# Editing an antibody Fv against CbpM

The target is the chaperone modulatory protein CbpM from Thiomonas.

Target sequence: MNAPSNANAAPLVGVVLEEQIDITVDQVCALCRVERTQIVHLVEEGVIDPMQPASAVAQWRFSGEALARARRAVRLQRELELNPAAAALVLDLLDEIAALREALRR

Starting Fv, numbered sequentially along each chain: VH: QVELVQSGAEVKKPGESLKISCKGSGYLSKSFIIGWVRQAPGKGLEWMGEILPYEGDTEYSPSFQGQVTISADKSISTAYLQWSSLKASDTAMYYCARRNRAVVYFTYWGQGTLVTVSS VL: DIALTQPASVSGSPGQSITISCTGTSSDIGAFTPVSWYQQHPGKAPKLMIYEDTMRASGVSNRFSGSKSGNTASLTISGLQAEDEADYYCSSYVSILGIFVFGGGTKLTVL

Here is the predicted structure of the unmutated complex.
């Protein structure tokens, strides 16, 4: 019983989780500081997608990219009082703008 | 706000073809599935099948396999339910409904399309 | 043969609690697959009330609750109100077949 637990505390764990491809719903909830129902609503609206096909929510797994997108969606909802469908549209538009800007740099 | 808007009511004769539509104001996700649900007059809900418009993948209830065609045009965010030859027993209300492919329930429902098939 | 069996009707008085059952005809379907519940008022489209056996859909009153035990799911409505009078359908996904099944529906009457 001598191994120090959590010696590589929150910042290192957070970075590792965002690079992983097997993040659970509970981990997304903890990292975004939201309830499970909020993550389910984001999935329902296509803001983020689990890696699995149709399955029970407890079995969902997410990528680090999906986690990053969930964080952005939660911030938009909090700051602009957007419902999940509106947040999905805003994020899609921002993605399109980023893609157009990238194309212009070439 | 998500809205599924279905085409208007239809009155048809047996043997005629028909194609009804379901347009969504927000088919932005590659993971949205559109299902079709029948409700005969005074009866319950029956799942007929569904389509993933982005990929074109369909699934049919065994009860409706070969009886209808489900298709989509993702460029206009529209799913379709089609009969090549209507029967009087096709008289029913037809709903479209949307789910994300990852969930096993339908979050949004269209207003319904009433199809009446009579001589 | 896979089906979900519901009582044809249930009734209650305002303020009471009522429960609507949904039982799989095969013991395997109800035990492993999340159940959803839909409310349908006359002339209206169905509305999702409960998903994942127990989770309330957005905007649904906490008077509605869902549960599942073995091969039977239940929808309970507490504090019954006149506007709860509607048809209620359970539904489940049969993953091995890739299909959805609806129960036959239950008409709730508020006396």
């Amino acid at each position: 019983m001598n191994a120090p637990s959590n010696a590589n505390a929150a910042p290192l764990v957070g970075v590792v989780l965002e690079e992983q491809i097997d993040i659970t719903v509970d981990q997304v909830c903890a990292l975004c500081r939201v309830e499970r129902t909020q993550i389910v609503h984001l999935v329902e609206e296509g803001v983020i997608d689990p890696m699995q096909p149709a399955s029970a929510v407890a079995q969902w797994r997410f990528s680090g990219e999906a986690l990053a997108r969930a964080r952005r969606a939660v911030r938009l909802q909090r700051e602009l009082e957007l419902n999940p469908a509106a947040a999905a549209l805003v994020l899609d538009l921002l993605d399109e703008i980023a893609a157009l800007r990238e194309a212009l740099r070439r | 706000q998500v809205e599924l808007v279905q085409s208007g009511a239809e009155v048809k004769k047996p043997g005629e073809s028909l194609k009804i539509s379901c347009k969504g104001s927000g088919y932005l996700s590659k993971s949205f599935i559109i299902g079709w649900v029948r409700q005969a007059p005074g009866k319950g809900l029956e799942w007929m099948g569904e389509i993933l418009p982005y990929e074109g993948d369909t699934e049919y209830s065994p009860s409706f396999q070969g009886q209808v065609t489900i298709s989509a045009d993702k460029s206009i965010s529209t799913a379709y339910l089609q009969w090549s030859s209507l029967k009087a027993s096709d008289t029913a209300m037809y709903y479209c409904a949307r789910r994300n492919r990852a969930v096993v329930y339908f979050t949004y429902w269209g207003q319904g399309t009433l199809v009446t098939v009579s001589s | 043969d896979i089906a979900l069996t519901q009582p044809a009707s249930v009734s209650g008085s305002p303020g009471q609690s009522i429960t609507i059952s949904c039982t799989g005809t095969s013991s395997d379907i109800g035990a492993f697959t999340p159940v959803s519940w839909y409310q349908q008022h006359p002339g209206k489209a169905p509305k999702l009330m409960i998903y994942e056996d127990t989770m309330r859909a957005s905007g649904v009153s906490n008077r509605f609750s869902g549960s599942k035990s073995g091969n039977t799911a239940s929808l309970t409505i507490s504090g019954l109100q006149a506007e709860d009078e509607a048809d209620y359908y359970c539904s489940s996904y049969v993953s091995i077949l890739g299909i959805f099944v609806f129960g036959g529906g239950t008409k709730l009457t508020v006396l």

Every structure here, and every gain, loss or tie, is computed rather than measured.

## Trial 1: Heavy-chain L28I

Heavy-chain L28, in CDR-H1, has no lasting contact with the target. L28I is predicted to enhance affinity and enters the working design. Isoleucine makes no lasting contact either, although heavy-chain V104 now meets target S55. The benefit may be indirect.

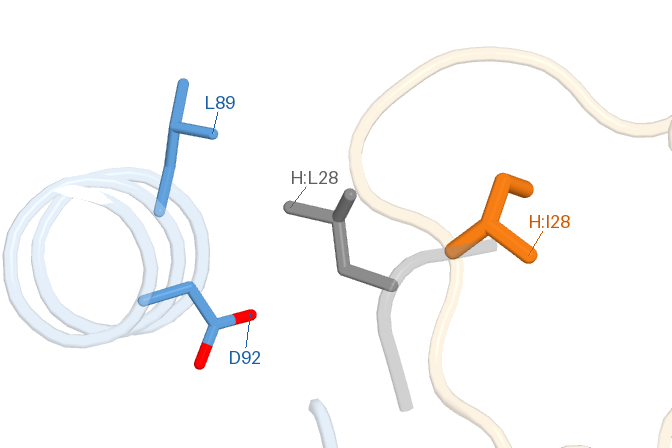
Heavy-chain L28I (old side chain gray, new orange) with target L89 and D92 (blue). Only one of the repeated predictions is pictured each time, with dashes for its possible hydrogen bonds; some don't hold up in repeat predictions, and the text doesn't count them.

## Trial 2: Light-chain F32A and P34D

In CDR-L1, light-chain F32 rests against target Q59, and light-chain P34 against target A56. If F32A and P34D are introduced, binding is expected to weaken sharply. The alanine loses contact, the aspartate only grazes A56, and heavy-chain A102 loses its hydrogen bond to target W60. Either edit could be responsible.

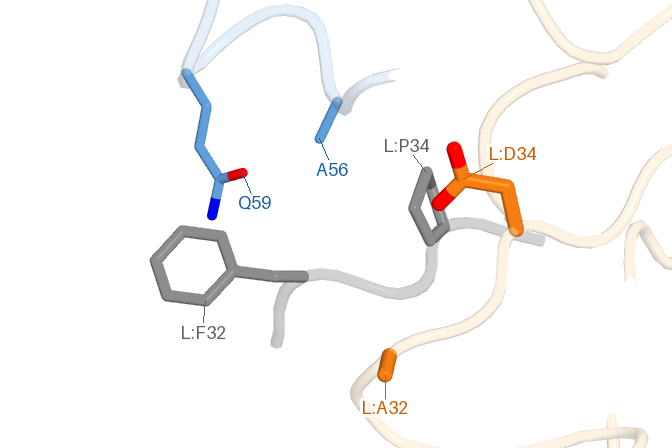
Light-chain P34D and F32A with target A56 and Q59.

## Trial 3: Heavy-chain S29T and Y105L

Heavy-chain S29, in CDR-H1, brushes target G46, while heavy-chain Y105, in CDR-H3, lies against target E44 and hydrogen-bonds to it. Per the model, S29T with Y105L probably impairs recognition severely. No reliable bound structure emerges. Leucine's lack of a hydroxyl for E44 is a plausible cause, though neither edit is tested alone.

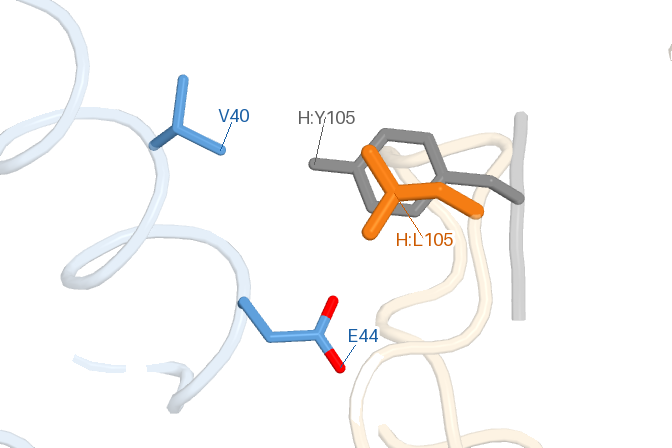
Heavy-chain Y105L with target V40 and E44.

## Trial 4: Heavy-chain L52Q

Heavy-chain L52, in CDR-H2, has no consistent target partner. For L52Q, computed binding is about level with the working design, which keeps leucine. Glutamine finds no partner either, which may explain the tie, although heavy-chain V104 loses touch with target S55.

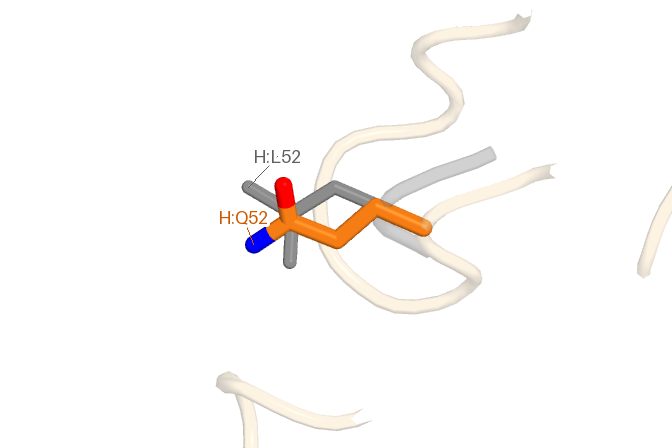
Heavy-chain L52Q, with no target residue near enough to draw.

## Trial 5: Heavy-chain N100Q

Heavy-chain N100, in CDR-H3, sits against target V43 and E44 and hydrogen-bonds to target D49 and the V43 backbone. N100Q is predicted to be affinity-enhancing and is carried forward.

Glutamine keeps the packing and the D49 bond but gives up the backbone bond, and heavy-chain S31 loses its own bond to D49. Meanwhile, heavy-chain R101 gains a salt bridge to D49 and hydrogen bonds to the backbone of target P50 and Q52. The longer amide may help by repositioning its neighbor.

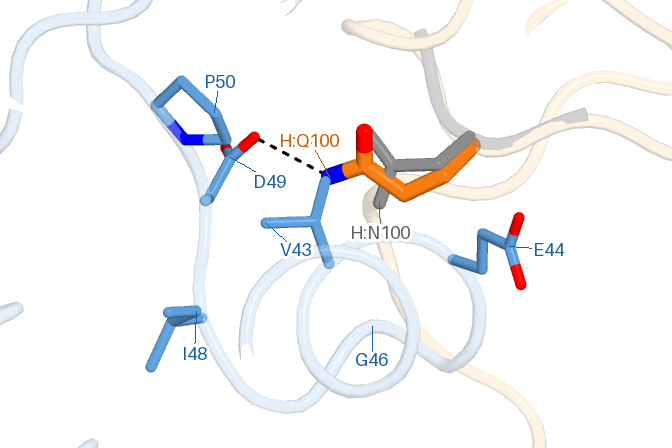
Heavy-chain N100Q with target V43, E44, G46, I48, D49 and P50.

## Trial 6: Heavy-chain R101G and light-chain Y51R

Besides those contacts, heavy-chain R101 pairs backbone to backbone with target A54. Light-chain Y51, in the framework, touches target V40. With R101G and Y51R, modelled binding weakens greatly, and the complex cannot be placed with confidence. Glycine cannot form the salt bridge and may loosen the loop, but the light-chain edit could also contribute.

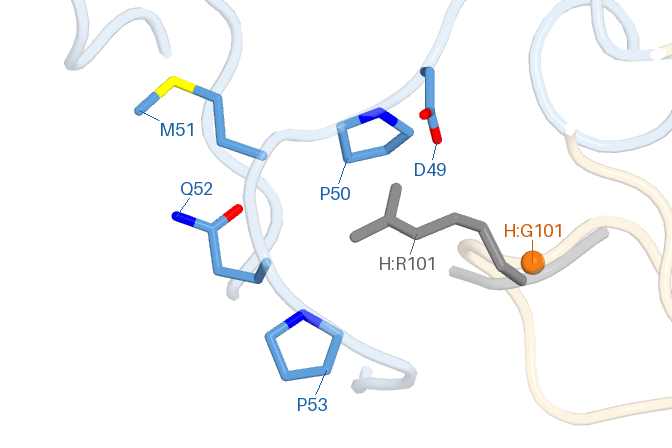
Heavy-chain R101G, laid onto the earlier pose, with target D49 through P53.

## Trial 7: Heavy-chain V103I

Heavy-chain V103, in CDR-H3, nestles against target E44 and W60. The model suggests that V103I probably leaves recognition intact, and valine stays. Isoleucine also reaches target V43, and heavy-chain S31 regains its bond to target D49, but heavy-chain R101 loses its bonds to target P50 and Q52. These changes may cancel.

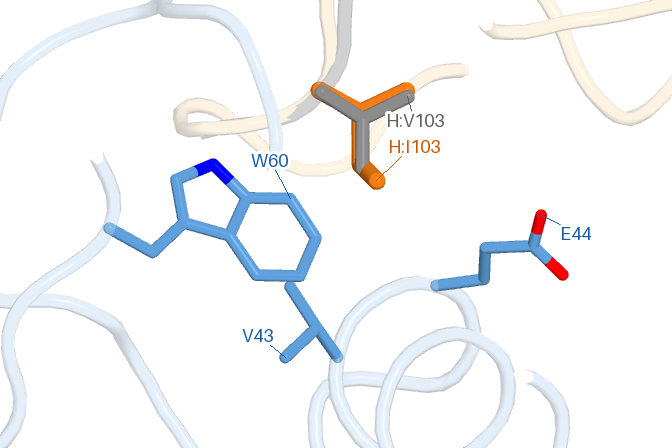
Heavy-chain V103I with target V43, E44 and W60.

## Trial 8: Heavy-chain S31N

Heavy-chain S31, in CDR-H1, only skims target G46 and D49 in the working design. For S31N, the computed result is a loss in binding. Asparagine presses against D49, while heavy-chain V103 loses contact with target E44. The extra bulk may disturb the fit of CDR-H3 nearby.

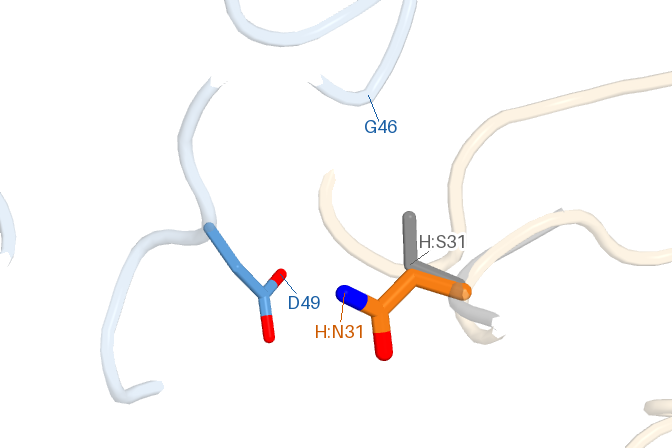
Heavy-chain S31N with target G46 and D49.

## Trial 9: Heavy-chain R101V

This edit replaces the CDR-H3 arginine that engages target D49, P50, Q52 and A54. R101V is predicted to reduce affinity greatly. Of those contacts, only the backbone bond to A54 survives, and heavy-chain V103 parts from target E44. Arginine's charge and reach appear important here.

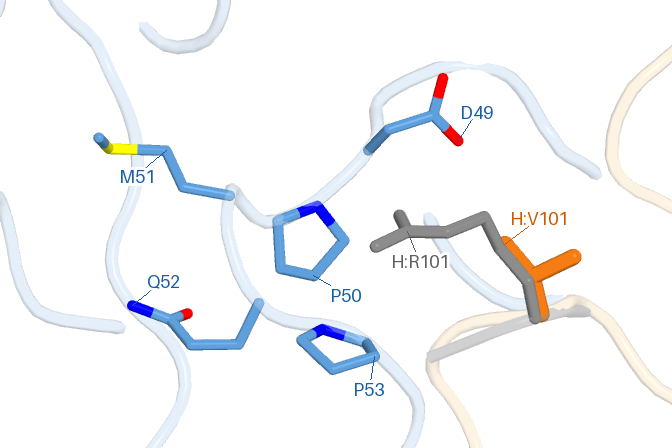
Heavy-chain R101V with target D49 through P53.

## Trial 10: Heavy-chain V104K

Heavy-chain V104, in CDR-H3, lies against target A54 and S55. If V104K is introduced, binding is expected to fall steeply. There is no dependable structure to inspect, but a long, charged lysine probably suits this small packing surface poorly.

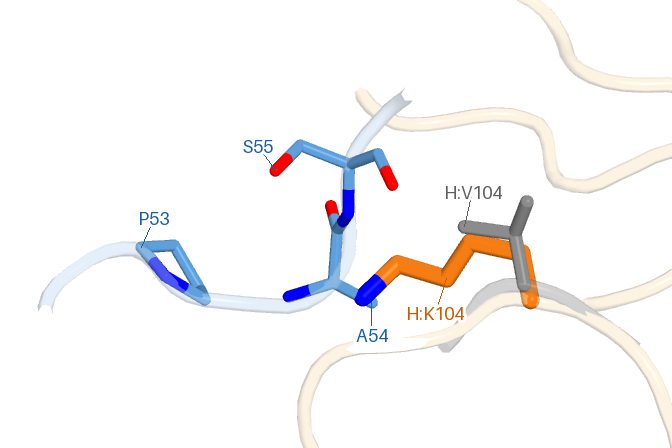
Heavy-chain V104K, laid onto the earlier pose, with target P53, A54 and S55.

## Trial 11: Heavy-chain A102L

Heavy-chain A102, in CDR-H3, tucks against target P50 while its backbone hydrogen-bonds to target S55 and W60. Per the model, A102L probably impairs recognition severely. The bound arrangement becomes uncertain. Leucine may be too large to let the backbone approach its partners.

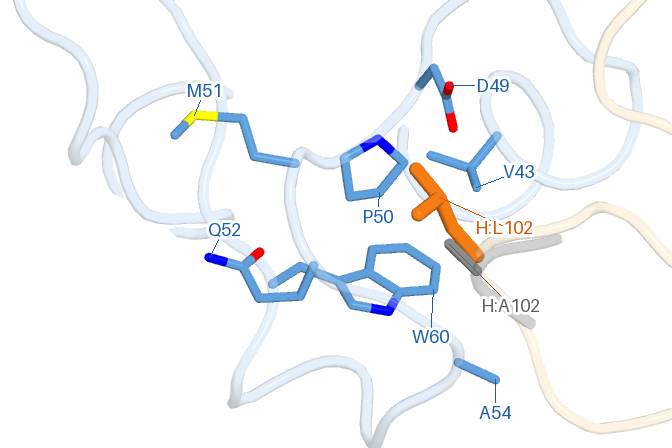
Heavy-chain A102L, laid onto the earlier pose, with target residues including V43, P50, A54 and W60.

## Trial 12: Heavy-chain Y108R and light-chain Y93D

Heavy-chain Y108, in CDR-H3, touches and hydrogen-bonds to target E45. Light-chain Y93, in CDR-L3, rests on target A54. For Y108R with Y93D, computed binding falls far below the working design, with no trustworthy pose. Losing either ring could matter, and offering E45 a positive charge does not rescue the pair.

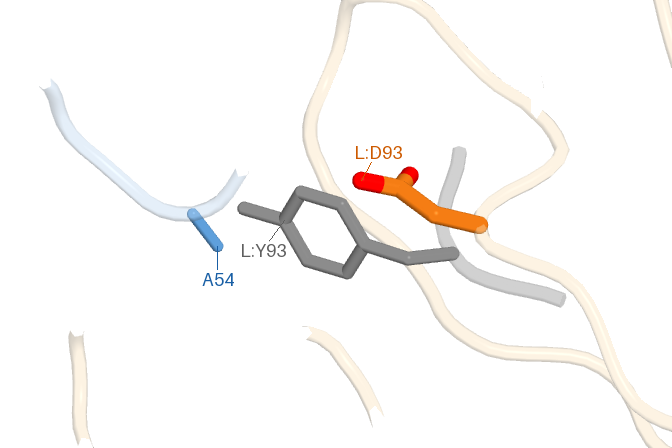
Light-chain Y93D, laid onto the earlier pose, with target A54.

## Trial 13: Heavy-chain D57T and V104I

Heavy-chain D57, in CDR-H2, has no persistent target contact, whereas heavy-chain V104 meets target A54 and S55. D57T with V104I is predicted to enhance affinity, and both join the working design. Threonine gains no partner, and isoleucine keeps valine's. Isoleucine may fill the space better, or removing a negative charge may suit this acidic site; the contacts do not decide between them.

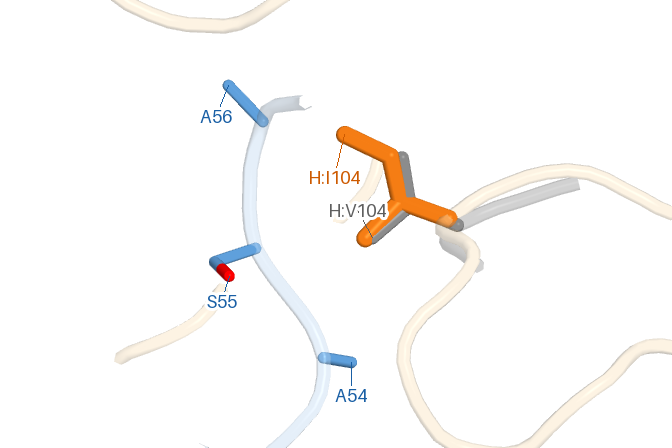
Heavy-chain V104I with target A54, S55 and A56.

## Trial 14: Light-chain F32Y

Light-chain F32, in CDR-L1, by now has no stable target contact. If F32Y is introduced, binding is expected to stay about the same, and the edit is not kept. Tyrosine also sits idle, so its hydroxyl probably adds little.

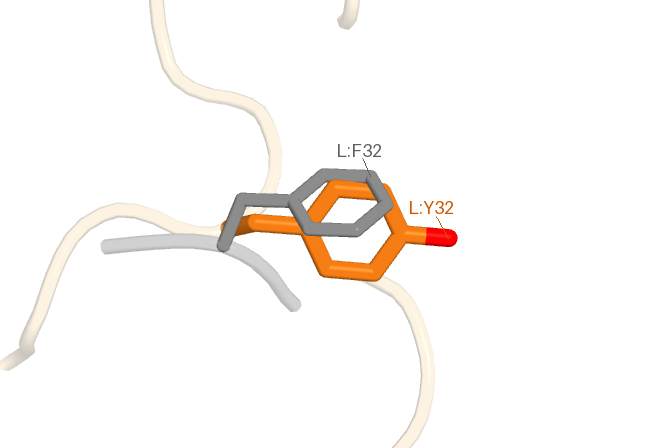
Light-chain F32Y, with no target residue near enough to draw.

## Trial 15: Heavy-chain F32S

Heavy-chain F32, in CDR-H1, covers target E45 and G46. According to the model, F32S probably does major harm to recognition. Serine holds neither contact, heavy-chain R98 loses its salt bridge to E45, and heavy-chain Q100 trades target V43 and D49 for G46. Heavy-chain S31 does regain its D49 bond. The ring seems to support the surrounding polar contacts.

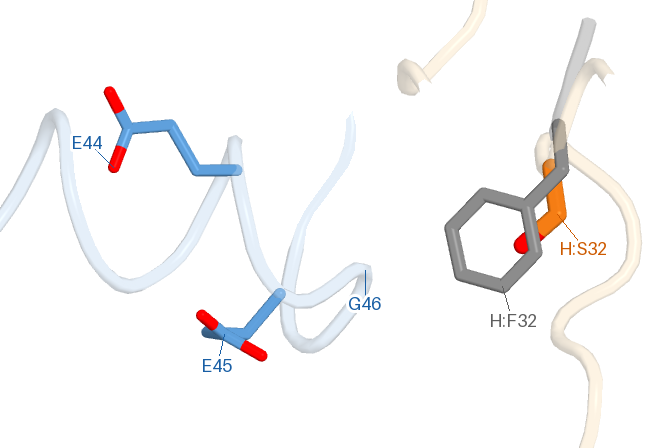
Heavy-chain F32S with target E44, E45 and G46.

## Trial 16: Light-chain Y51V

Light-chain Y51 reaches from the framework to target V40. For Y51V, computed binding is on a par with the working design, which retains tyrosine. Valine loses the contact, but light-chain M55 settles against target R36, T37 and V40, perhaps compensating.

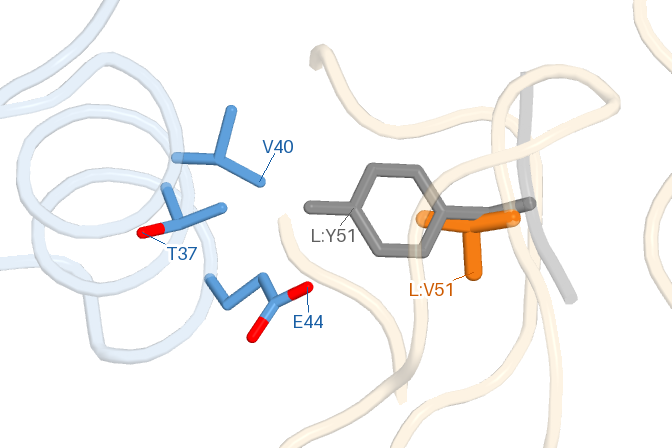
Light-chain Y51V with target T37, V40 and E44.

## Trial 17: Light-chain Y93F

Light-chain Y93, in CDR-L3, leans on target A54. Y93F is predicted to be affinity-neutral and is not adopted. Phenylalanine keeps the contact, suggesting that the hydroxyl is dispensable.

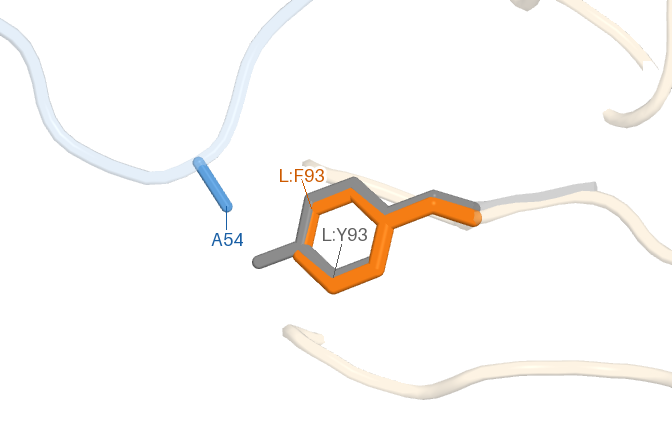
Light-chain Y93F with target A54.

## Trial 18: Heavy-chain R101L and I104N

In CDR-H3, heavy-chain R101 bonds to target D49, P50, Q52 and A54, and heavy-chain I104 covers target A54 and S55. If R101L and I104N are introduced, binding is expected to weaken drastically. No convincing complex emerges. Losing the salt bridge probably hurts, as with R101V, while the effect of the polar asparagine cannot be separated out.

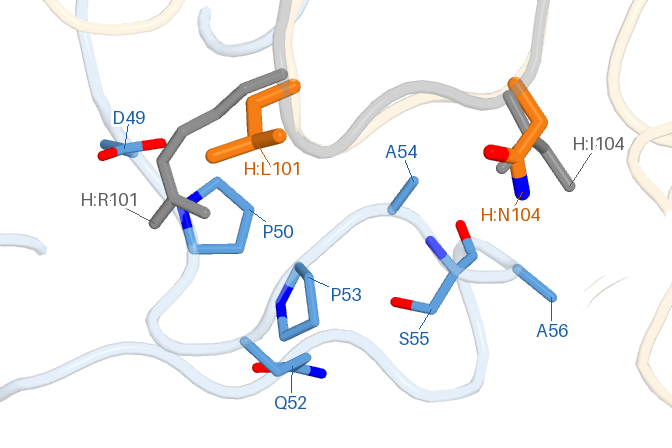
Heavy-chain R101L and I104N, laid onto the earlier pose, with target D49, P50 and Q52 through A56.

## The final design

The best design, from trial 13, carries heavy-chain L28I, D57T, N100Q and V104I with an unchanged light chain. It is predicted to bind far better than the start, with a confidently modelled interface.

Final sequences: VH: QVELVQSGAEVKKPGESLKISCKGSGYISKSFIIGWVRQAPGKGLEWMGEILPYEGTTEYSPSFQGQVTISADKSISTAYLQWSSLKASDTAMYYCARRQRAVIYFTYWGQGTLVTVSS VL: DIALTQPASVSGSPGQSITISCTGTSSDIGAFTPVSWYQQHPGKAPKLMIYEDTMRASGVSNRFSGSKSGNTASLTISGLQAEDEADYYCSSYVSILGIFVFGGGTKLTVL

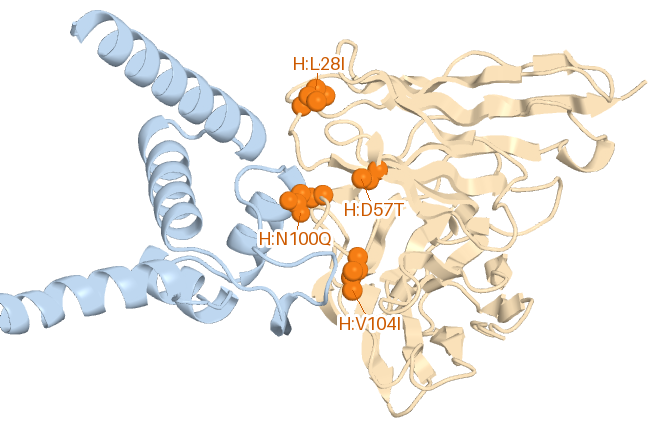
The final complex, with the target pale blue, the binder pale orange and the changed side chains as orange spheres.

## What this target wants

The predictions favor an interface centered on CDR-H3. Heavy-chain Q100 and R101 offer target D49 a long amide and a positive charge. Heavy-chain position 102 favors a small side chain, while 103 and 104 accept valine or isoleucine against target W60 and A54–S55, respectively.

Around target E44 and E45, the favored design keeps aromatic heavy-chain F32, Y105 and Y108 and positive R98, though only F32 is tested alone. Heavy-chain Y27, never edited, also ends up against target A85, A88, L89 and D92. The light chain adds packing and tolerates valine at 51 or phenylalanine at 93.

The predictions argue against removing heavy-chain R101, enlarging heavy-chain A102 or S31, placing lysine at heavy-chain 104, or stripping the ring from heavy-chain F32.